Student: The target is the transcriptional activator HlyU from Hyphomicrobiales: MASFLSNILSIFSGGGKSAEPSGTAAEPVEHGGCLIHATPIREGSQFRLAGRIEKDVNGEVLERTFVRADVFTSMDDAVEYTVKKAQQIIDQNGPSLFADGAKSRSA

The starting design is an antibody Fv: VH: QVQLVQSGAEVKKPGSSVKVSCKASGGTFDVQRISWVRQAPGQGLEYLGWIFPYDGDTKYNEKFKGRVTITADKSTSTAYMELSSLRSEDTAVYYCARNLGDDLGEEPRDYWGQGTMVTVSS VL: DVVMTQSPLSLPVTLGQPASISCRSSQSVYFFKDIYLLYWFQQRPGQSPRRLIYKASNRDSGVPDRFSGSGSGTDFTLKISRVEAEDVGVYYCMQDLYFPFTFGQGTKLEIK

How does it sit on the target?

Tutor: Every structure and effect on binding here is a computer prediction, not a measurement. Numbering is sequential along each chain; binder residues carry VH or VL, and the others are the target's.

VL lies against a helical face. VL Phe31, VL Phe32 and VL Ile35 cover target Glu80, Tyr81, Lys84 and Gln88, while VL Lys33 forms salt bridges with Asp77 and Glu80. The backbones of VL Asp96 and VL Leu97 hydrogen-bond to Gln88, the latter also to Gln92. VH Asp55 and VH Asp57 pair with target Arg105, and VH Asp102 with Arg68 and Lys85.

Student: What do VH R33G and VH F52W do?

Tutor: Predicted affinity falls sharply. VH Arg33 sits near the like-charged target Arg68, and VH Phe52 rests against Ser106. Removing a repulsion sounds helpful, but the variant cannot be placed reliably, so there are no new contacts to interpret. The starting design remains the parent, the best design so far, on which each trial builds.

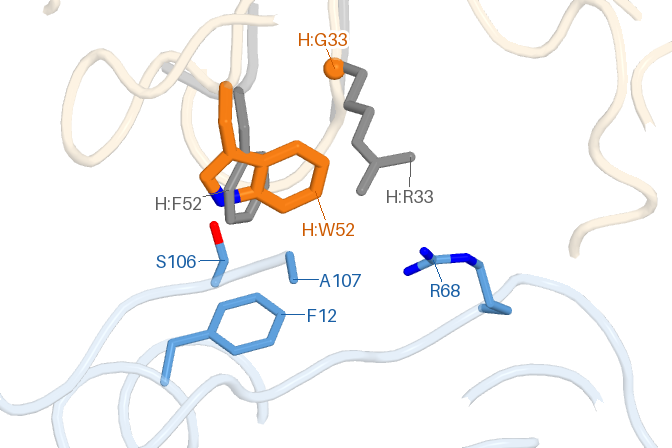
VH R33G and F52W overlaid on the parent's pose near target Arg68 and Ser106, with old side chains gray, new ones orange and target residues blue. In every panel, a dashed line is a polar contact in that particular model; the text counts only contacts that most of the models share.

Student: And VH D102E with VL Y98G?

Tutor: The calculation favors this pair, which becomes the parent. The longer VH Glu102 keeps the salt bridge to target Lys85, loses the one to Arg68 and approaches the like-charged Asp70. VL position 98 only grazes Gln92, before and after. The gain may come from new packing elsewhere: VH Val31 meets target Ile8, and VH Leu104 meets Phe4 and Ile8.

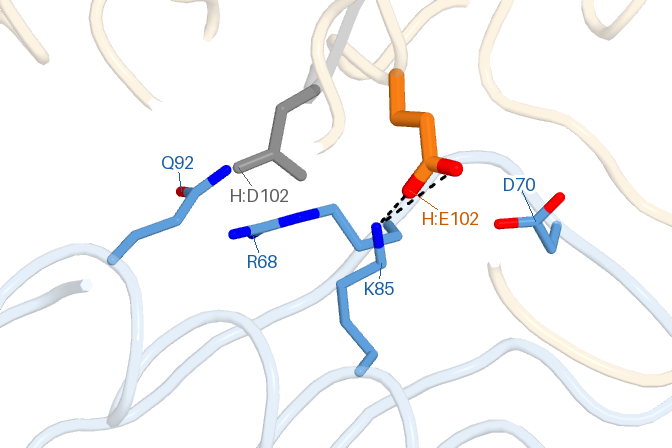
VH D102E beside target Arg68, Asp70 and Lys85.

Student: What about VL K33M with VL L97S?

Tutor: They are strongly disfavored, with no dependable pose. Methionine lacks the charge that pairs VL Lys33 with target Asp77 and Glu80, a plausible cost. Serine could also unsettle the loop where the VL Leu97 backbone bonds to Gln88 and Gln92.

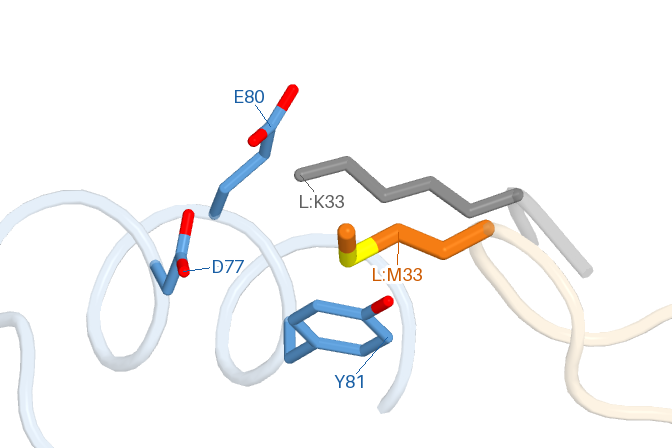
VL K33M overlaid on the parent's pose near target Asp77, Glu80 and Tyr81.

Student: How do VH F52G and VL L37Y fare?

Tutor: Predicted affinity falls steeply. Glycine removes a ring lying against target Phe12 and Ser106, while tyrosine adds bulk where VL Leu37 just brushes Lys85 and Gln88. A cavity or crowding could be responsible, but the variant's placement is too uncertain to tell.

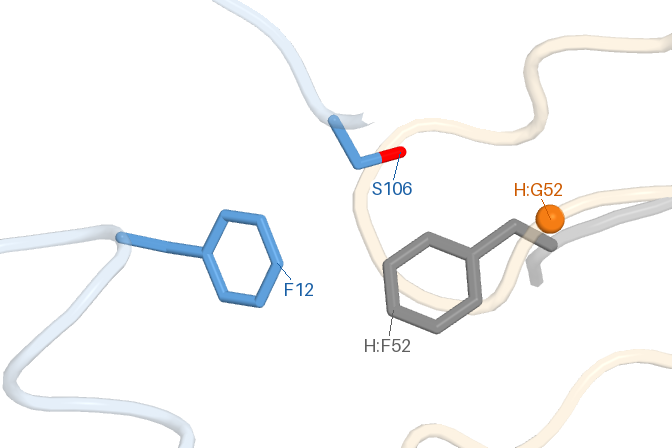
VH F52G overlaid on the parent's pose near target Phe12 and Ser106.

Student: What happens with VH D57E and VL F31L?

Tutor: The calculation heavily disfavors them and settles on no clear pose. VH Asp57 forms a salt bridge with target Arg105, and glutamate keeps the charge but changes the reach. VL Phe31 spreads over Lys84, Lys85 and Gln88, whose long side chains may suit a flat ring better than leucine.

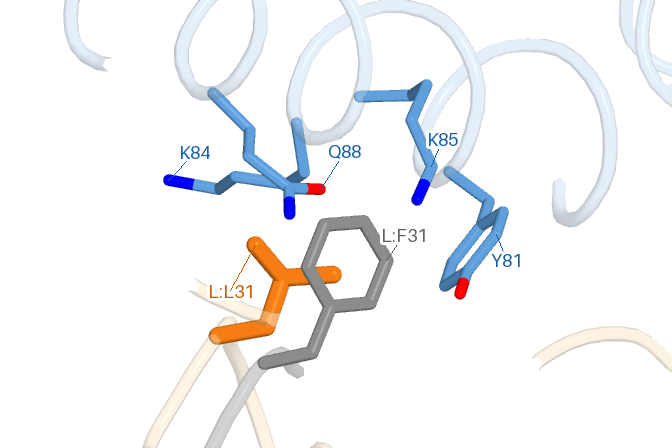
VL F31L among target Tyr81, Lys84, Lys85 and Gln88.

Student: And VH F52Y with VH D103S?

Tutor: Predicted affinity rises, and both substitutions carry forward. The pose shifts: where phenylalanine meets target Phe12 and Ser106, VH Tyr52 lies against Arg68 and hydrogen-bonds to it. A ring with a hydroxyl suits arginine's flat, polar end. VH Tyr54 gains packing with Val67, and VH Arg33 no longer crowds Arg68. VH position 103 merely trades a faint touch on Ala69 for one on Asp70, so tyrosine seems the likelier contributor, though it is not tested alone.

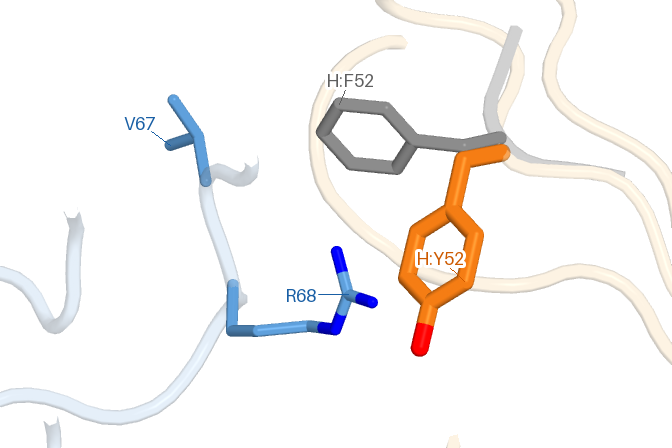
VH F52Y near target Val67 and Arg68, with the earlier binder overlaid on the new pose.

Student: What do VH Y52H and VL G98S give?

Tutor: A large fall in predicted affinity. The smaller histidine loses the hydrogen bond and packing with target Arg68, and VL Ser98 has no stable contact. VH Asp57 also leaves Ala107, and VL Phe99 leaves Gln92, so either chain could explain the loss.

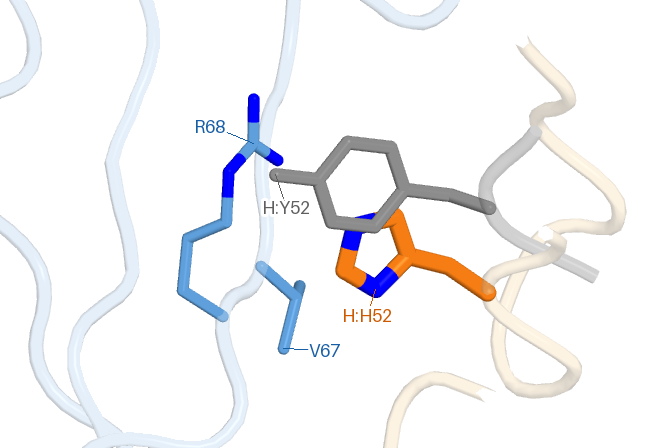
VH Y52H beside target Val67 and Arg68.

Student: How about VH E102W with VL D96S?

Tutor: This pair is strongly disfavored. Tryptophan exchanges a repulsion with target Asp70 for packing against Lys85 and Gln88, but VL position 96 loses its backbone hydrogen bonds to Gln88 and Gln92. VH Lys59 also loses its bond to Asn93, and VL Phe99 its contact with Gln92. The new packing apparently cannot repay those losses.

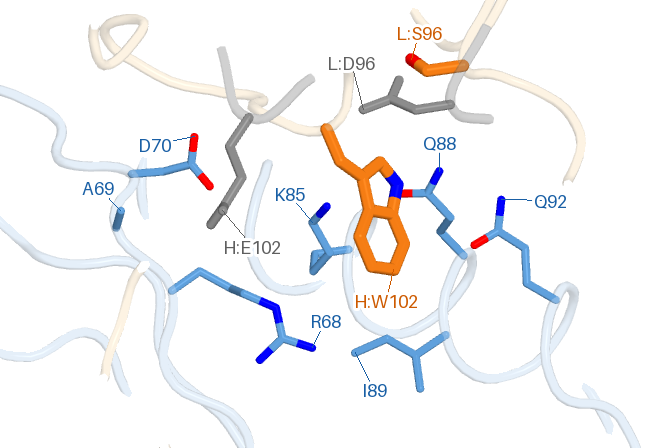
VH E102W and VL D96S with target Asp70, Lys85, Gln88 and Gln92.

Student: And VL L37S with VL L97Y?

Tutor: Predicted affinity falls a long way. VL position 37 gives up only a glancing contact with target Gln88, and VL Tyr97 retains the backbone bonds to Gln88 and Gln92. However, VL Asp96 loses its bonds to both, and VL Phe99 comes off Gln92, suggesting that the loop is disturbed around the substitution.

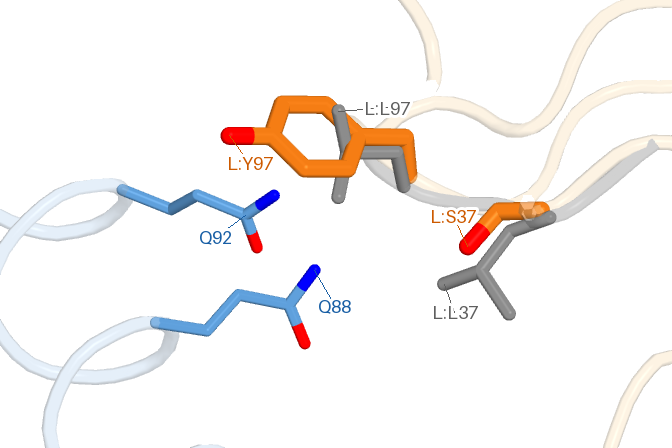
VL L37S and L97Y near target Gln88 and Gln92, with the earlier binder overlaid on the new pose.

Student: What comes of VH Y54V and VL F32Y?

Tutor: Predicted affinity is about unchanged, so the parent stays. Valine loses most of the packing against target Val67. VL Tyr32 keeps the ring's contacts with Glu80, Tyr81 and Lys84 and adds a hydrogen bond to Glu80. The effects may cancel, or both may be small.

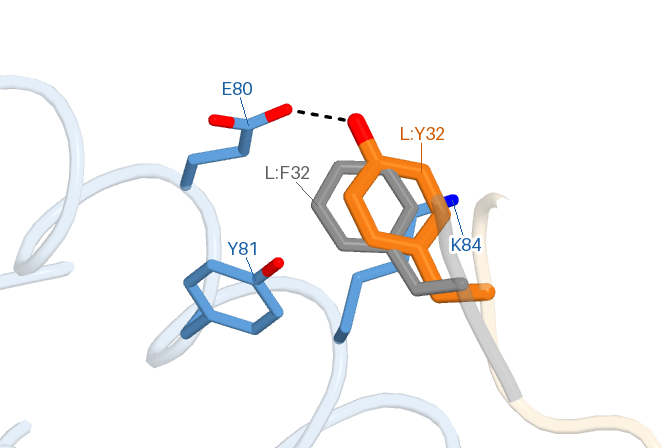
VL F32Y against target Glu80, Tyr81 and Lys84.

Student: What about VH G105A with VH P108D?

Tutor: The calculation favors them, and both enter the parent. The contacts do not explain why: VH position 105 keeps its backbone hydrogen bond to target Asp70, and VH position 108 has no lasting contact either way. Alanine is less flexible than glycine and might steady the loop, but replacing proline could matter too.

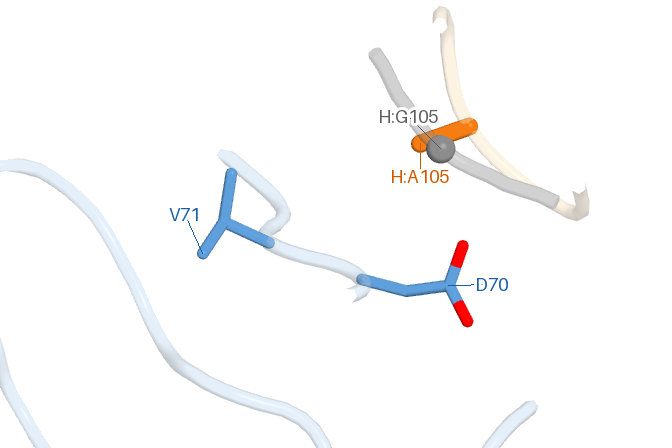
VH G105A near target Asp70 and Val71, with the earlier binder overlaid on the new pose.

Student: And VH Y54I with VL F101I?

Tutor: Predicted affinity rises, making this the parent. Yet VH Tyr54 by now hydrogen-bonds to target Arg68 and the Val67 backbone, whereas isoleucine hardly reaches Val67. VL position 101 loses its faint touch on Gln92. These contacts offer no reason for the gain.

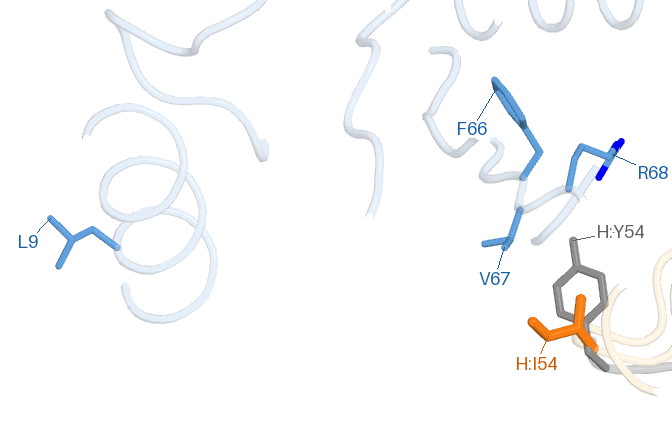
VH Y54I near target Phe66, Val67 and Arg68.

Student: How do VH E102D and VH L104E fare?

Tutor: They are disfavored. VH Asp102 regains a salt bridge to target Lys85, and VH Glu104 adds Phe72 to leucine's contacts with Asp70 and Tyr81, while VL Phe31 loses Lys85. Putting a carboxylate beside an aspartate and two aromatic rings may cost more than the added contacts return.

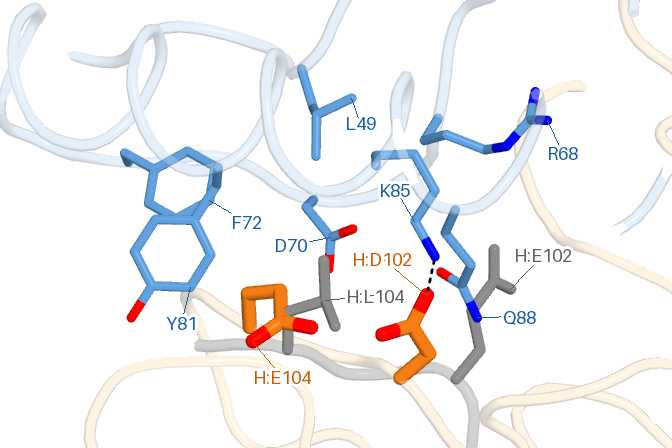
VH E102D and L104E among target Asp70, Phe72, Tyr81 and Lys85.

Student: What do VL D96N and VL G98I do?

Tutor: Predicted affinity falls sharply, although the backbone bond from VL position 96 to target Gln88 survives and VL position 98 still skims Gln92. Elsewhere, VH Glu102 and VH Leu104 gain contact with Lys85 as VL Phe31 loses it, and VH Lys59 leaves Gln92. That hardly explains so large a fall. The loop may prefer glycine at VL position 98, which would also fit the serine trial.

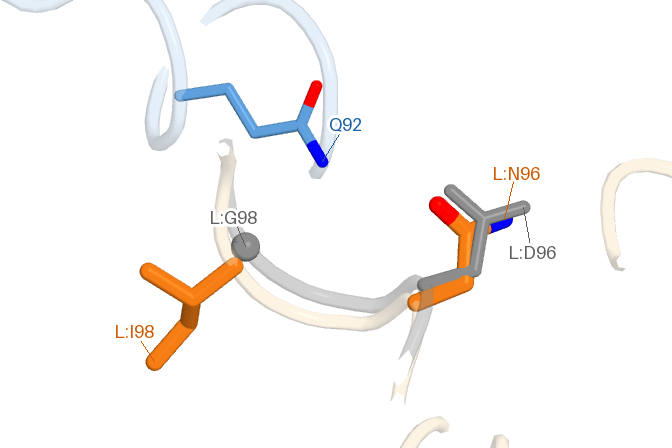
VL D96N and G98I beside target Gln92.

Student: And VH L104Y with VL F32R?

Tutor: Predicted affinity falls. Both keep their old contacts; VH Tyr104 adds target Phe72, and VL Arg32 adds a salt bridge to Glu80 and a hydrogen bond to Tyr81. But VH Ala105 loses Phe72, and VL Phe31 trades Lys85 and Gln88 for new contacts with Tyr81 and Lys84. The larger side chains may gain at their neighbors' expense.

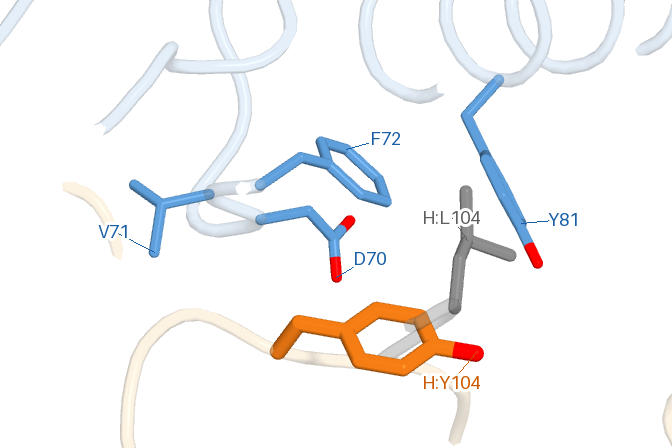
VH L104Y near target Asp70, Phe72 and Tyr81, with the earlier binder overlaid on the new pose.

Student: Which design comes out best overall?

Tutor: The one carrying VH F52Y, Y54I, D102E, D103S, G105A and P108D, with VL Y98G and F101I: VH: QVQLVQSGAEVKKPGSSVKVSCKASGGTFDVQRISWVRQAPGQGLEYLGWIYPIDGDTKYNEKFKGRVTITADKSTSTAYMELSSLRSEDTAVYYCARNLGESLAEEDRDYWGQGTMVTVSS VL: DVVMTQSPLSLPVTLGQPASISCRSSQSVYFFKDIYLLYWFQQRPGQSPRRLIYKASNRDSGVPDRFSGSGSGTDFTLKISRVEAEDVGVYYCMQDLGFPITFGQGTKLEIK

Its predicted affinity is far above the starting design's, and its interface is modelled with confidence.

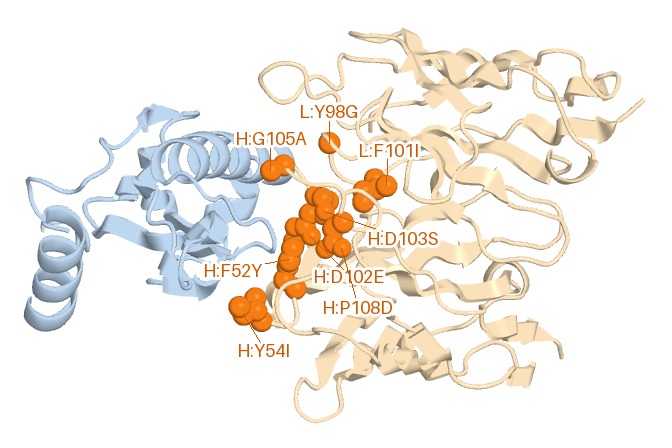
The whole final complex, with the target pale blue, the binder pale orange and side chains that differ from the start as orange spheres.

Student: So what does this target want from a binder?

Tutor: Every trial pairs two substitutions, so preferences at single positions are inferences. Along the target helix, the predictions favor aromatic rings at VL positions 31 and 32, a positive VL Lys33 facing Glu80, and nonpolar VL Ile35 on Tyr81. They also favor an undisturbed loop at target Gln88 and Gln92, with backbone bonds from VL Asp96 and VL Leu97, glycine at VL position 98 and packing from VL Phe99. VH Lys59 bonds to Asn93 nearby.

At the target loop, they favor VH Tyr52 against Arg68, with nonpolar VH Leu104 and VH Ala105 offering their backbones to Asp70 and packing against Tyr81 and Phe72. VH Asp55 and VH Asp57 rest on target Ser106.

The calculation disfavors variants that shrink VH position 52 or put tryptophan there, remove the charge of VL Lys33, replace VL Leu37, or place an acid or a large ring at VH position 104. Above all, it tends to disfavor new contacts that come at the expense of those around target Gln88 and Gln92.